# Antibody mutations against janus-B

The target is sex-regulated protein janus-B (janB) from Drosophila pseudoobscura pseudoobscura.

Target sequence: MKILNCFSLIGQCAKPILRTYTSPAADLLKLPRVDIKEGKLRYLLLSVYIHGETKHARTVVRGWNTDSHDDIYYKNVRAMEKLGLCTKCLGGGKMDNDESARKIKIHGSCKTFGAANHHKTKEILLSSSKYKNFNITVKK

Starting Fv, with heavy (HC) and light (LC) chains each numbered sequentially: VH: EVQLVESGGGLVKPGGSLRLSCAASGFTFSDYSMSWVRQTPEKRLEWVAYISSGGSYTYFPDSVQGRFTISRDNAKNSLYLQMNSLRAEDTAVYYCTRDEWGDYEGFDYWGQGTTVTVSS VL: DIVMTQTPLSLSVTPGQPASISCKSSQSLLDSDGKTYLNWYLQKPGQSPQLLIYEVSNRFSGVPDRFSGSGSGTDFTLKISRVEAEDVGVYYCMQGTHFPYTFGGGTKVEIK

Backbone model:
């Protein structure tokens, strides 16, 4: 849904609500490739794309401190649908993210979605500015 | 065989509350997300509640948000829908459904339904 | 939300004759994985809905081969090659590509 720019004419008491006009393509490009919590977490490798456009999928890593990979999936599906984007899961696993030691261990699988390609996950993490200098290991 | 059996429907006045139950059998309940789908008197189908397999994530459309809650007890293979502040437009047959992923993104098995009637 | 529009609203068919039901979505149902999550359900009189066709054209277990689905993008069709008395009921399309899942308004099939 397109939302036109709006502003209040009620001077100094109005909150500056400037709704930028966004498109799904712009939102896809702005999407963080990595969004993971610190500590022991479950993660998913997700393909995100504009509805009906199969060429421009973007692969992202999402990790959260929860008991269920499904919870991570549906949280992200809901968030992406608000942006006009579709989400598919490419598999999952677990991480131990120790940010103070700059170490991440990646392993395991997801019962619902199977094991992610953990080496792909490592590549994505190392491409990000926050994790590029981390020691990232993949375990079987 | 997969079986889903709803109960708890009935007649209730506007503003009232009702709790629906669904007993599941024939599959590993804790491995599946579950949903409630309702069918209005006009025969429209509407997804109204979702709960993840572990119970930590739920979803509701705006029409019921804040009024309905969904829960599950994986030890008892049971799904619940608590409906509060009921309105006439909530009158429907409520189906317990198994939310399948992979081949059928959507609802593969449905219960027989339980009827909720909201009228003064 | 994705709007699913079914036509016709009702259909009266002579036994043994074909029937065709259209479903159109407000957006493409093609997923980046190359699959299209368009399902068909049949609700027979006095029963709950049952899954008939999944992923556009795949028959669910136990569904007779006189039922076939086709389509792509936003336009989908369910065909019954020879309608039988047991096929009466309301047919619903549903999309599972985009969250939230949404249903068409239904098509009632009756025997003349």

All structures and binding effects here are computed, and none is measured.

## The LC loops and CDR-H3

The mutant containing LC S32L, in CDR-L1, is predicted to bind as poorly as the starting design. Leucine replaces a small hydroxyl side chain with a hydrophobic one, but neither design has a reliable placement on the target, so contacts cannot be compared. Serine stays.

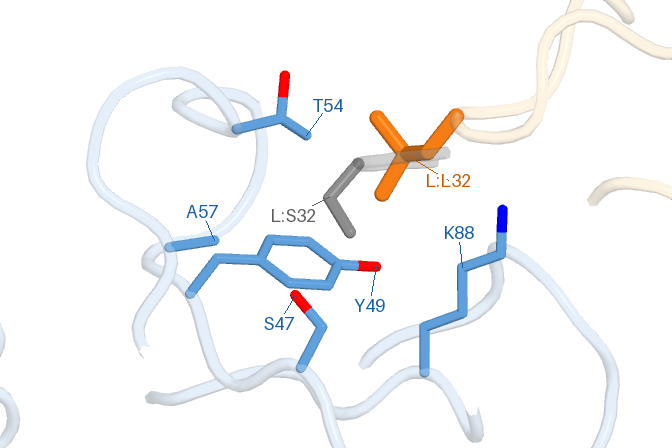
LC S32L near target S47, Y49, T54, A57 and K88, with the old side chain gray, the new one orange and target residues blue. Dashes in these pictures mark polar contacts in a single prediction; only those that persist from model to model count as bonds in the text.

LC Y101F, in CDR-L3, leaves the modelled binder no more or less sticky than the start. Removing the ring's hydroxyl does not settle how the antibody sits, and the mutation is dropped.

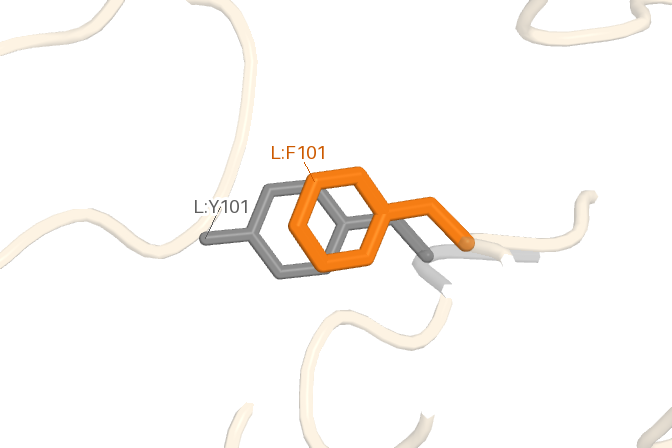
LC Y101F, with the old binder overlaid on the new pose and no target residue close enough to draw.

Computationally, the mutant carrying HC W101T and HC Y104W in CDR-H3, plus LC Y101W, binds as poorly as the start. One indole ring goes and two appear elsewhere, yet the binding mode remains uncertain. None of the three is kept.

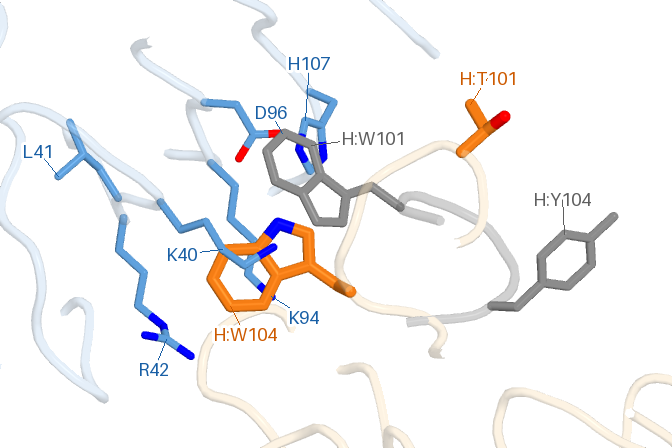
HC W101T and Y104W near target K40, R42, K94, D96 and H107, with the old binder overlaid on the new pose.

The combination of HC W101Y, HC Y104W and LC Y101W is neutral for predicted binding. An aromatic tyrosine at HC 101 does no more than threonine to define a pose, and the starting sequence remains the best design so far.

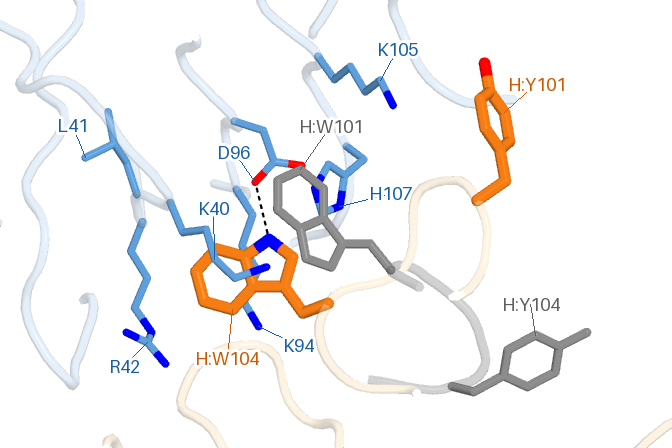
HC Y104W and W101Y near target K40, R42, K94, D96, K105 and H107, with the old binder overlaid on the new pose.

## CDR-H2

Given HC S53Y, the mutant is expected to surpass the starting design in binding. Tyrosine keeps a hydroxyl and adds a broad ring, which may give CDR-H2 more surface to pack with. The pose is still too uncertain for contacts to explain the gain. HC Y53 is carried forward.

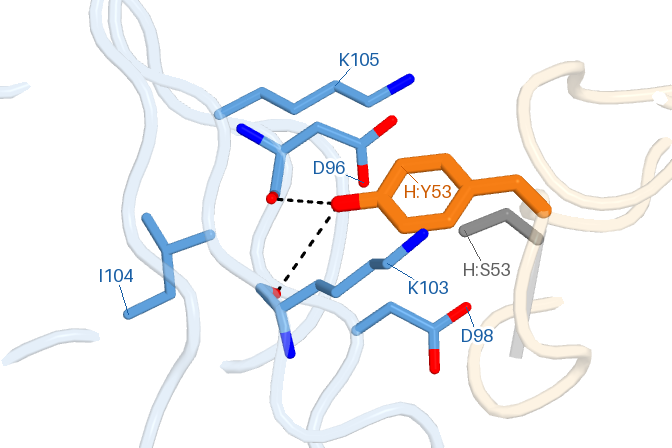
HC S53Y near target D96, D98, K103, I104 and K105, with the old binder overlaid on the new pose.

## CDR-H3 and the surrounding loops

Grafting HC T97A and HC D99Y, both in CDR-H3, and LC Y101W onto the best design so far greatly improves its predicted grip. A credible pose now emerges. HC Y99 hydrogen-bonds to target K40, a strand residue that LC W101 only grazes, while HC A97 makes no consistent target contact.

The larger aromatics may help seat that lysine, and alanine may adjust the base of the loop. LC Y101W brings no gain in its earlier combinations, and no single mutation can take the credit here. All three are kept.

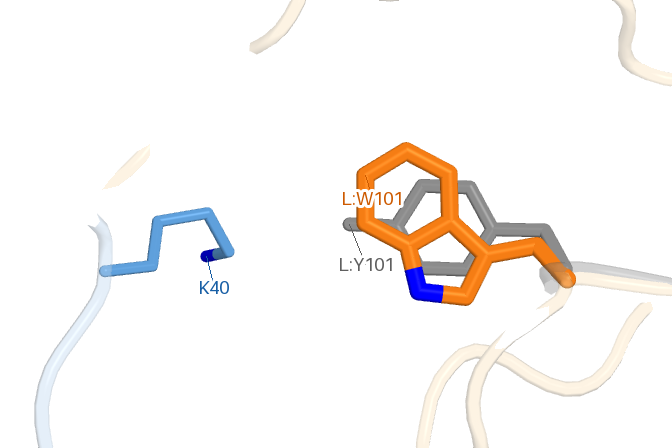
LC Y101W beside target K40.

The mutant containing HC Y104W, HC G106A and, in CDR-L3, LC M94W is predicted to bind about as tightly as the best design so far. All three side chains grow, but none engages the target steadily before or after. Elsewhere, HC Y57 gains packing against target D98, HC E100 a salt bridge to target K139, and HC E105 a hydrogen bond to target H107. These additions bring no clear benefit, and the mutant is set aside.

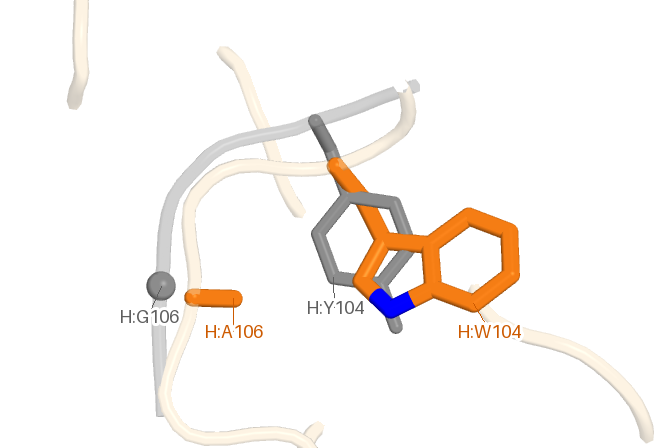
HC Y104W and G106A, with no target residue close enough to draw.

Together, HC Y53N, HC E100W and LC Y37E render the modelled binder far less sticky than the best design so far. The pose becomes unreliable again. Before the change, HC Y53 lies against target D96, D98, A101, K103 and K105 and hydrogen-bonds to the backbones of D96 and K103. LC Y37, in CDR-L1, hydrogen-bonds to target K94, while HC E100 has no lasting contact.

Asparagine is too small to cover the tyrosine's patch. That is a likely cause, given the gain from HC S53Y alone, though the other two mutations may contribute. All three are discarded.

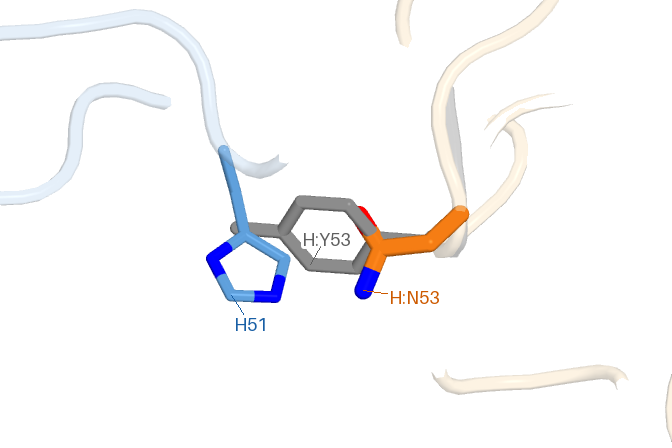
HC Y53N near target H51, with the old binder overlaid on the new pose.

Computationally, the mutant carrying HC E100Y, D103E, Y104L and G106A binds favorably compared with the best design so far. None of these CDR-H3 positions holds the target steadily beforehand, and afterward only the longer HC E103 brushes target H107. LC F99 gains packing against target K40, while LC Y37 loses its hydrogen bond to target K94.

The contacts do not readily explain the gain. A change in loop shape, or the removal of one negative charge, may be responsible. All four mutations are carried forward.

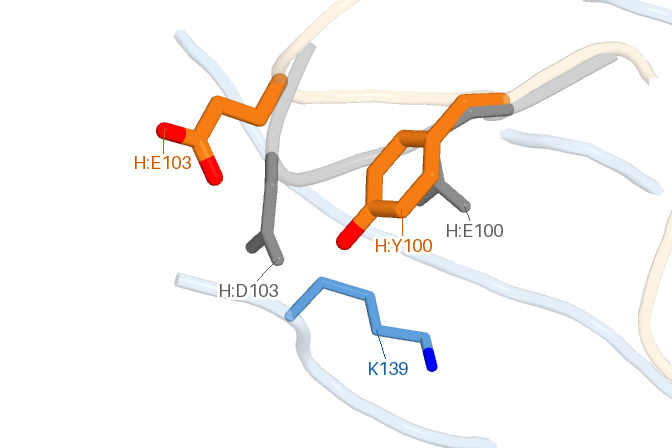
HC D103E and E100Y with target K139.

## CDR-L3 and its neighbors

The CDR-L3 pair LC H98R and F99Y is unfavorable for predicted binding relative to the best design so far. Where histidine has no steady contact, arginine reaches target D67, packing against it and forming a salt bridge. However, LC Y99 only skims target K40, against which phenylalanine rests.

The HC contacts also shift. HC S56 gains contacts with target E38 and E99, and HC Y59 a hydrogen bond to target N65. Lost are the salt bridge from HC D31 to target K103, the backbone hydrogen bond from HC S56 to target D98, and the packing of HC Y57 against target E38. The losses may outweigh the gains, and the pair is dropped.

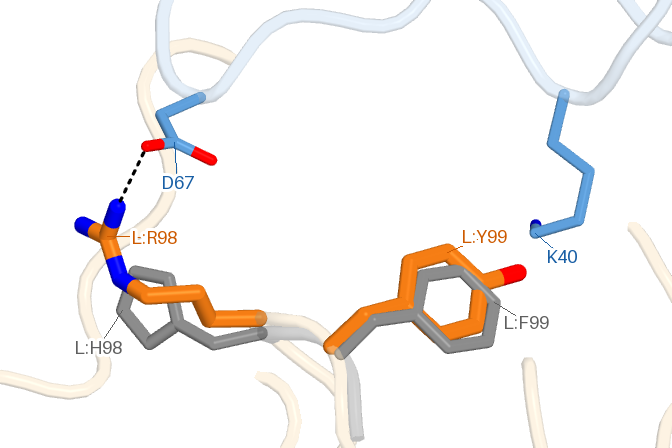
LC H98R and F99Y with target K40 and D67.

Given LC T97D, also in CDR-L3, the mutant is expected to roughly equal the best design so far in binding. Aspartate turns a glancing contact with target R42 into a salt bridge, but LC S32 loses its hydrogen bond to the same arginine. HC W101 and LC H98 gain packing against target K139 and D67, respectively, while HC Y57 and Y59 lose theirs against target K40. The exchanges appear to cancel, and threonine stays.

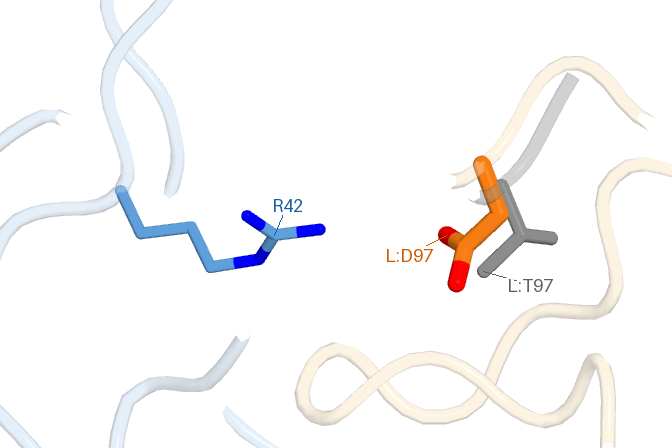
LC T97D beside target R42.

Grafting HC Y100E, LC S32T and LC F99Y onto the best design so far loosens its predicted grip. Threonine keeps a hydroxyl and reproduces serine's contacts with target R42, S68, H69 and K111. Neither residue at HC 100 touches the target consistently, and LC Y99 again barely reaches target K40. HC Y59 gains a hydrogen bond to target N65, but HC S56 loses its backbone bond to target D98 and HC Y57 its packing against target E38. LC S32T seems the least likely cause, though it is not tested alone. None is kept.

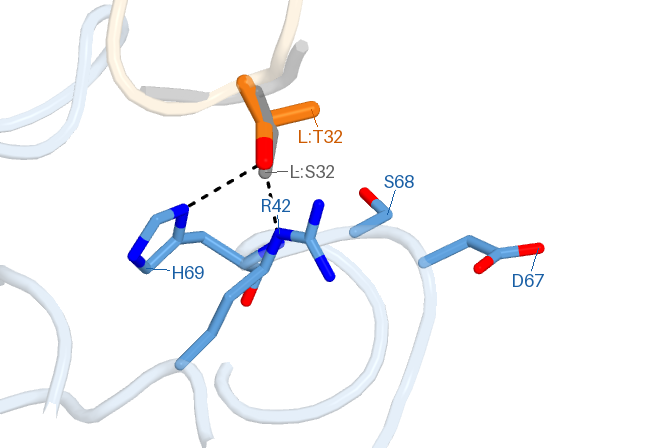
LC S32T with target R42, D67, S68 and H69.

The mutant containing HC Y100E, LC G96D and LC F99Y is predicted to bind more loosely than the best design so far. Like the residues they replace, the two new acids find no steady target partner, and packing between LC 99 and target K40 fades again. HC W101 now meets target K40 and LC Y37 regains its bond to target K94. In CDR-H2, however, HC Y53 loses its hydrogen bond to the backbone of target D96, and HC S56 its backbone bond to target D98. The added charge may act indirectly, and the mutant is dropped.

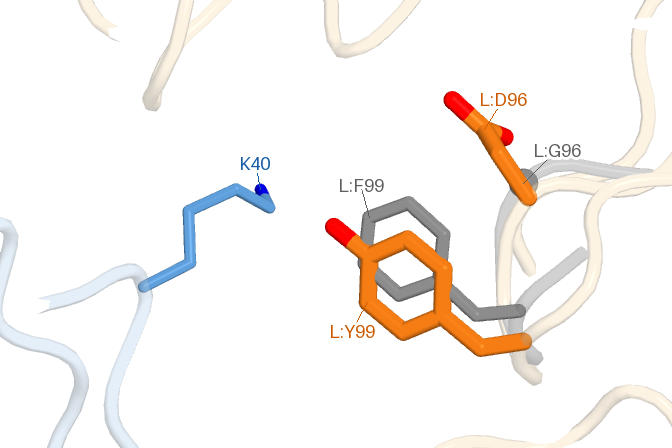
LC F99Y and G96D with target K40.

LC G96S with LC F99Y leaves the modelled binder about as sticky as the best design so far. Serine, like glycine, makes no lasting contact, and tyrosine again only grazes target K40. HC W101 gains packing against that lysine as HC Y59 loses it, and HC Y57 slips off target E38. Neither mutation is kept.

LC F99Y thus seems tolerable, which suggests that its companions contribute to the earlier setbacks. All three of those mutants lose the backbone bond from HC S56 to target D98, whereas this one retains it.

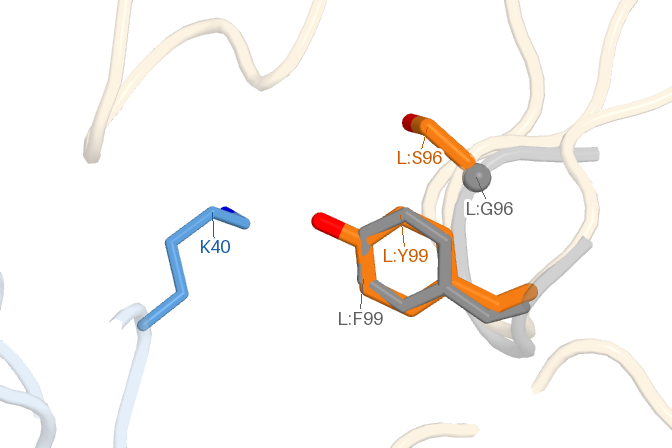
LC F99Y and G96S with target K40.

## The whole interface

The best design overall carries HC S53Y, T97A, D99Y, E100Y, D103E, Y104L and G106A, plus LC Y101W. It is predicted to bind far better than the start, with moderate confidence in the interface.

Final sequence: VH: EVQLVESGGGLVKPGGSLRLSCAASGFTFSDYSMSWVRQTPEKRLEWVAYISYGGSYTYFPDSVQGRFTISRDNAKNSLYLQMNSLRAEDTAVYYCARYYWGELEAFDYWGQGTTVTVSS VL: DIVMTQTPLSLSVTPGQPASISCKSSQSLLDSDGKTYLNWYLQKPGQSPQLLIYEVSNRFSGVPDRFSGSGSGTDFTLKISRVEAEDVGVYYCMQGTHFPWTFGGGTKVEIK

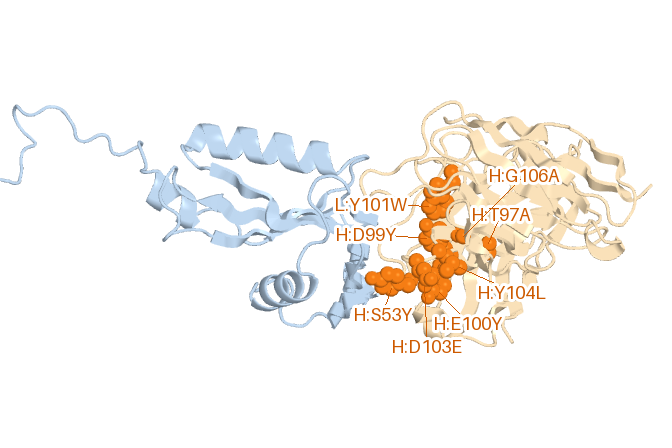
The final complex, with the target pale blue, the binder pale orange and side chains that differ from the start as orange spheres.

The predictions favor aromatic side chains against the target's strands. Tyrosine at HC 53, covering the patch around target D96, K103 and K105, is the only improvement shown by a lone mutation. HC W101 lies across target K94 to D96 and K105 to H107. Target K40 is surrounded by HC Y50, Y57, Y59 and Y99 and LC F99, with HC E105 supplying a countercharge.

Small and acidic residues complete the modelled site. HC S52, G54, G55 and S56 hydrogen-bond to target D98, and LC S32 to target R42 and H69. HC D31 pairs with target K103, LC D31 with target R42 and K94, and LC D33 with target K94. The retained CDR-H3 mutations and LC W101 are supported only as groups.

The predictions argue against shrinking HC Y53, restoring glutamate at HC 100 or disturbing the CDR-H2 bonds to target D98, though each warning rests on combined mutations. They favor preserving the existing network over adding a salt bridge that costs contacts elsewhere.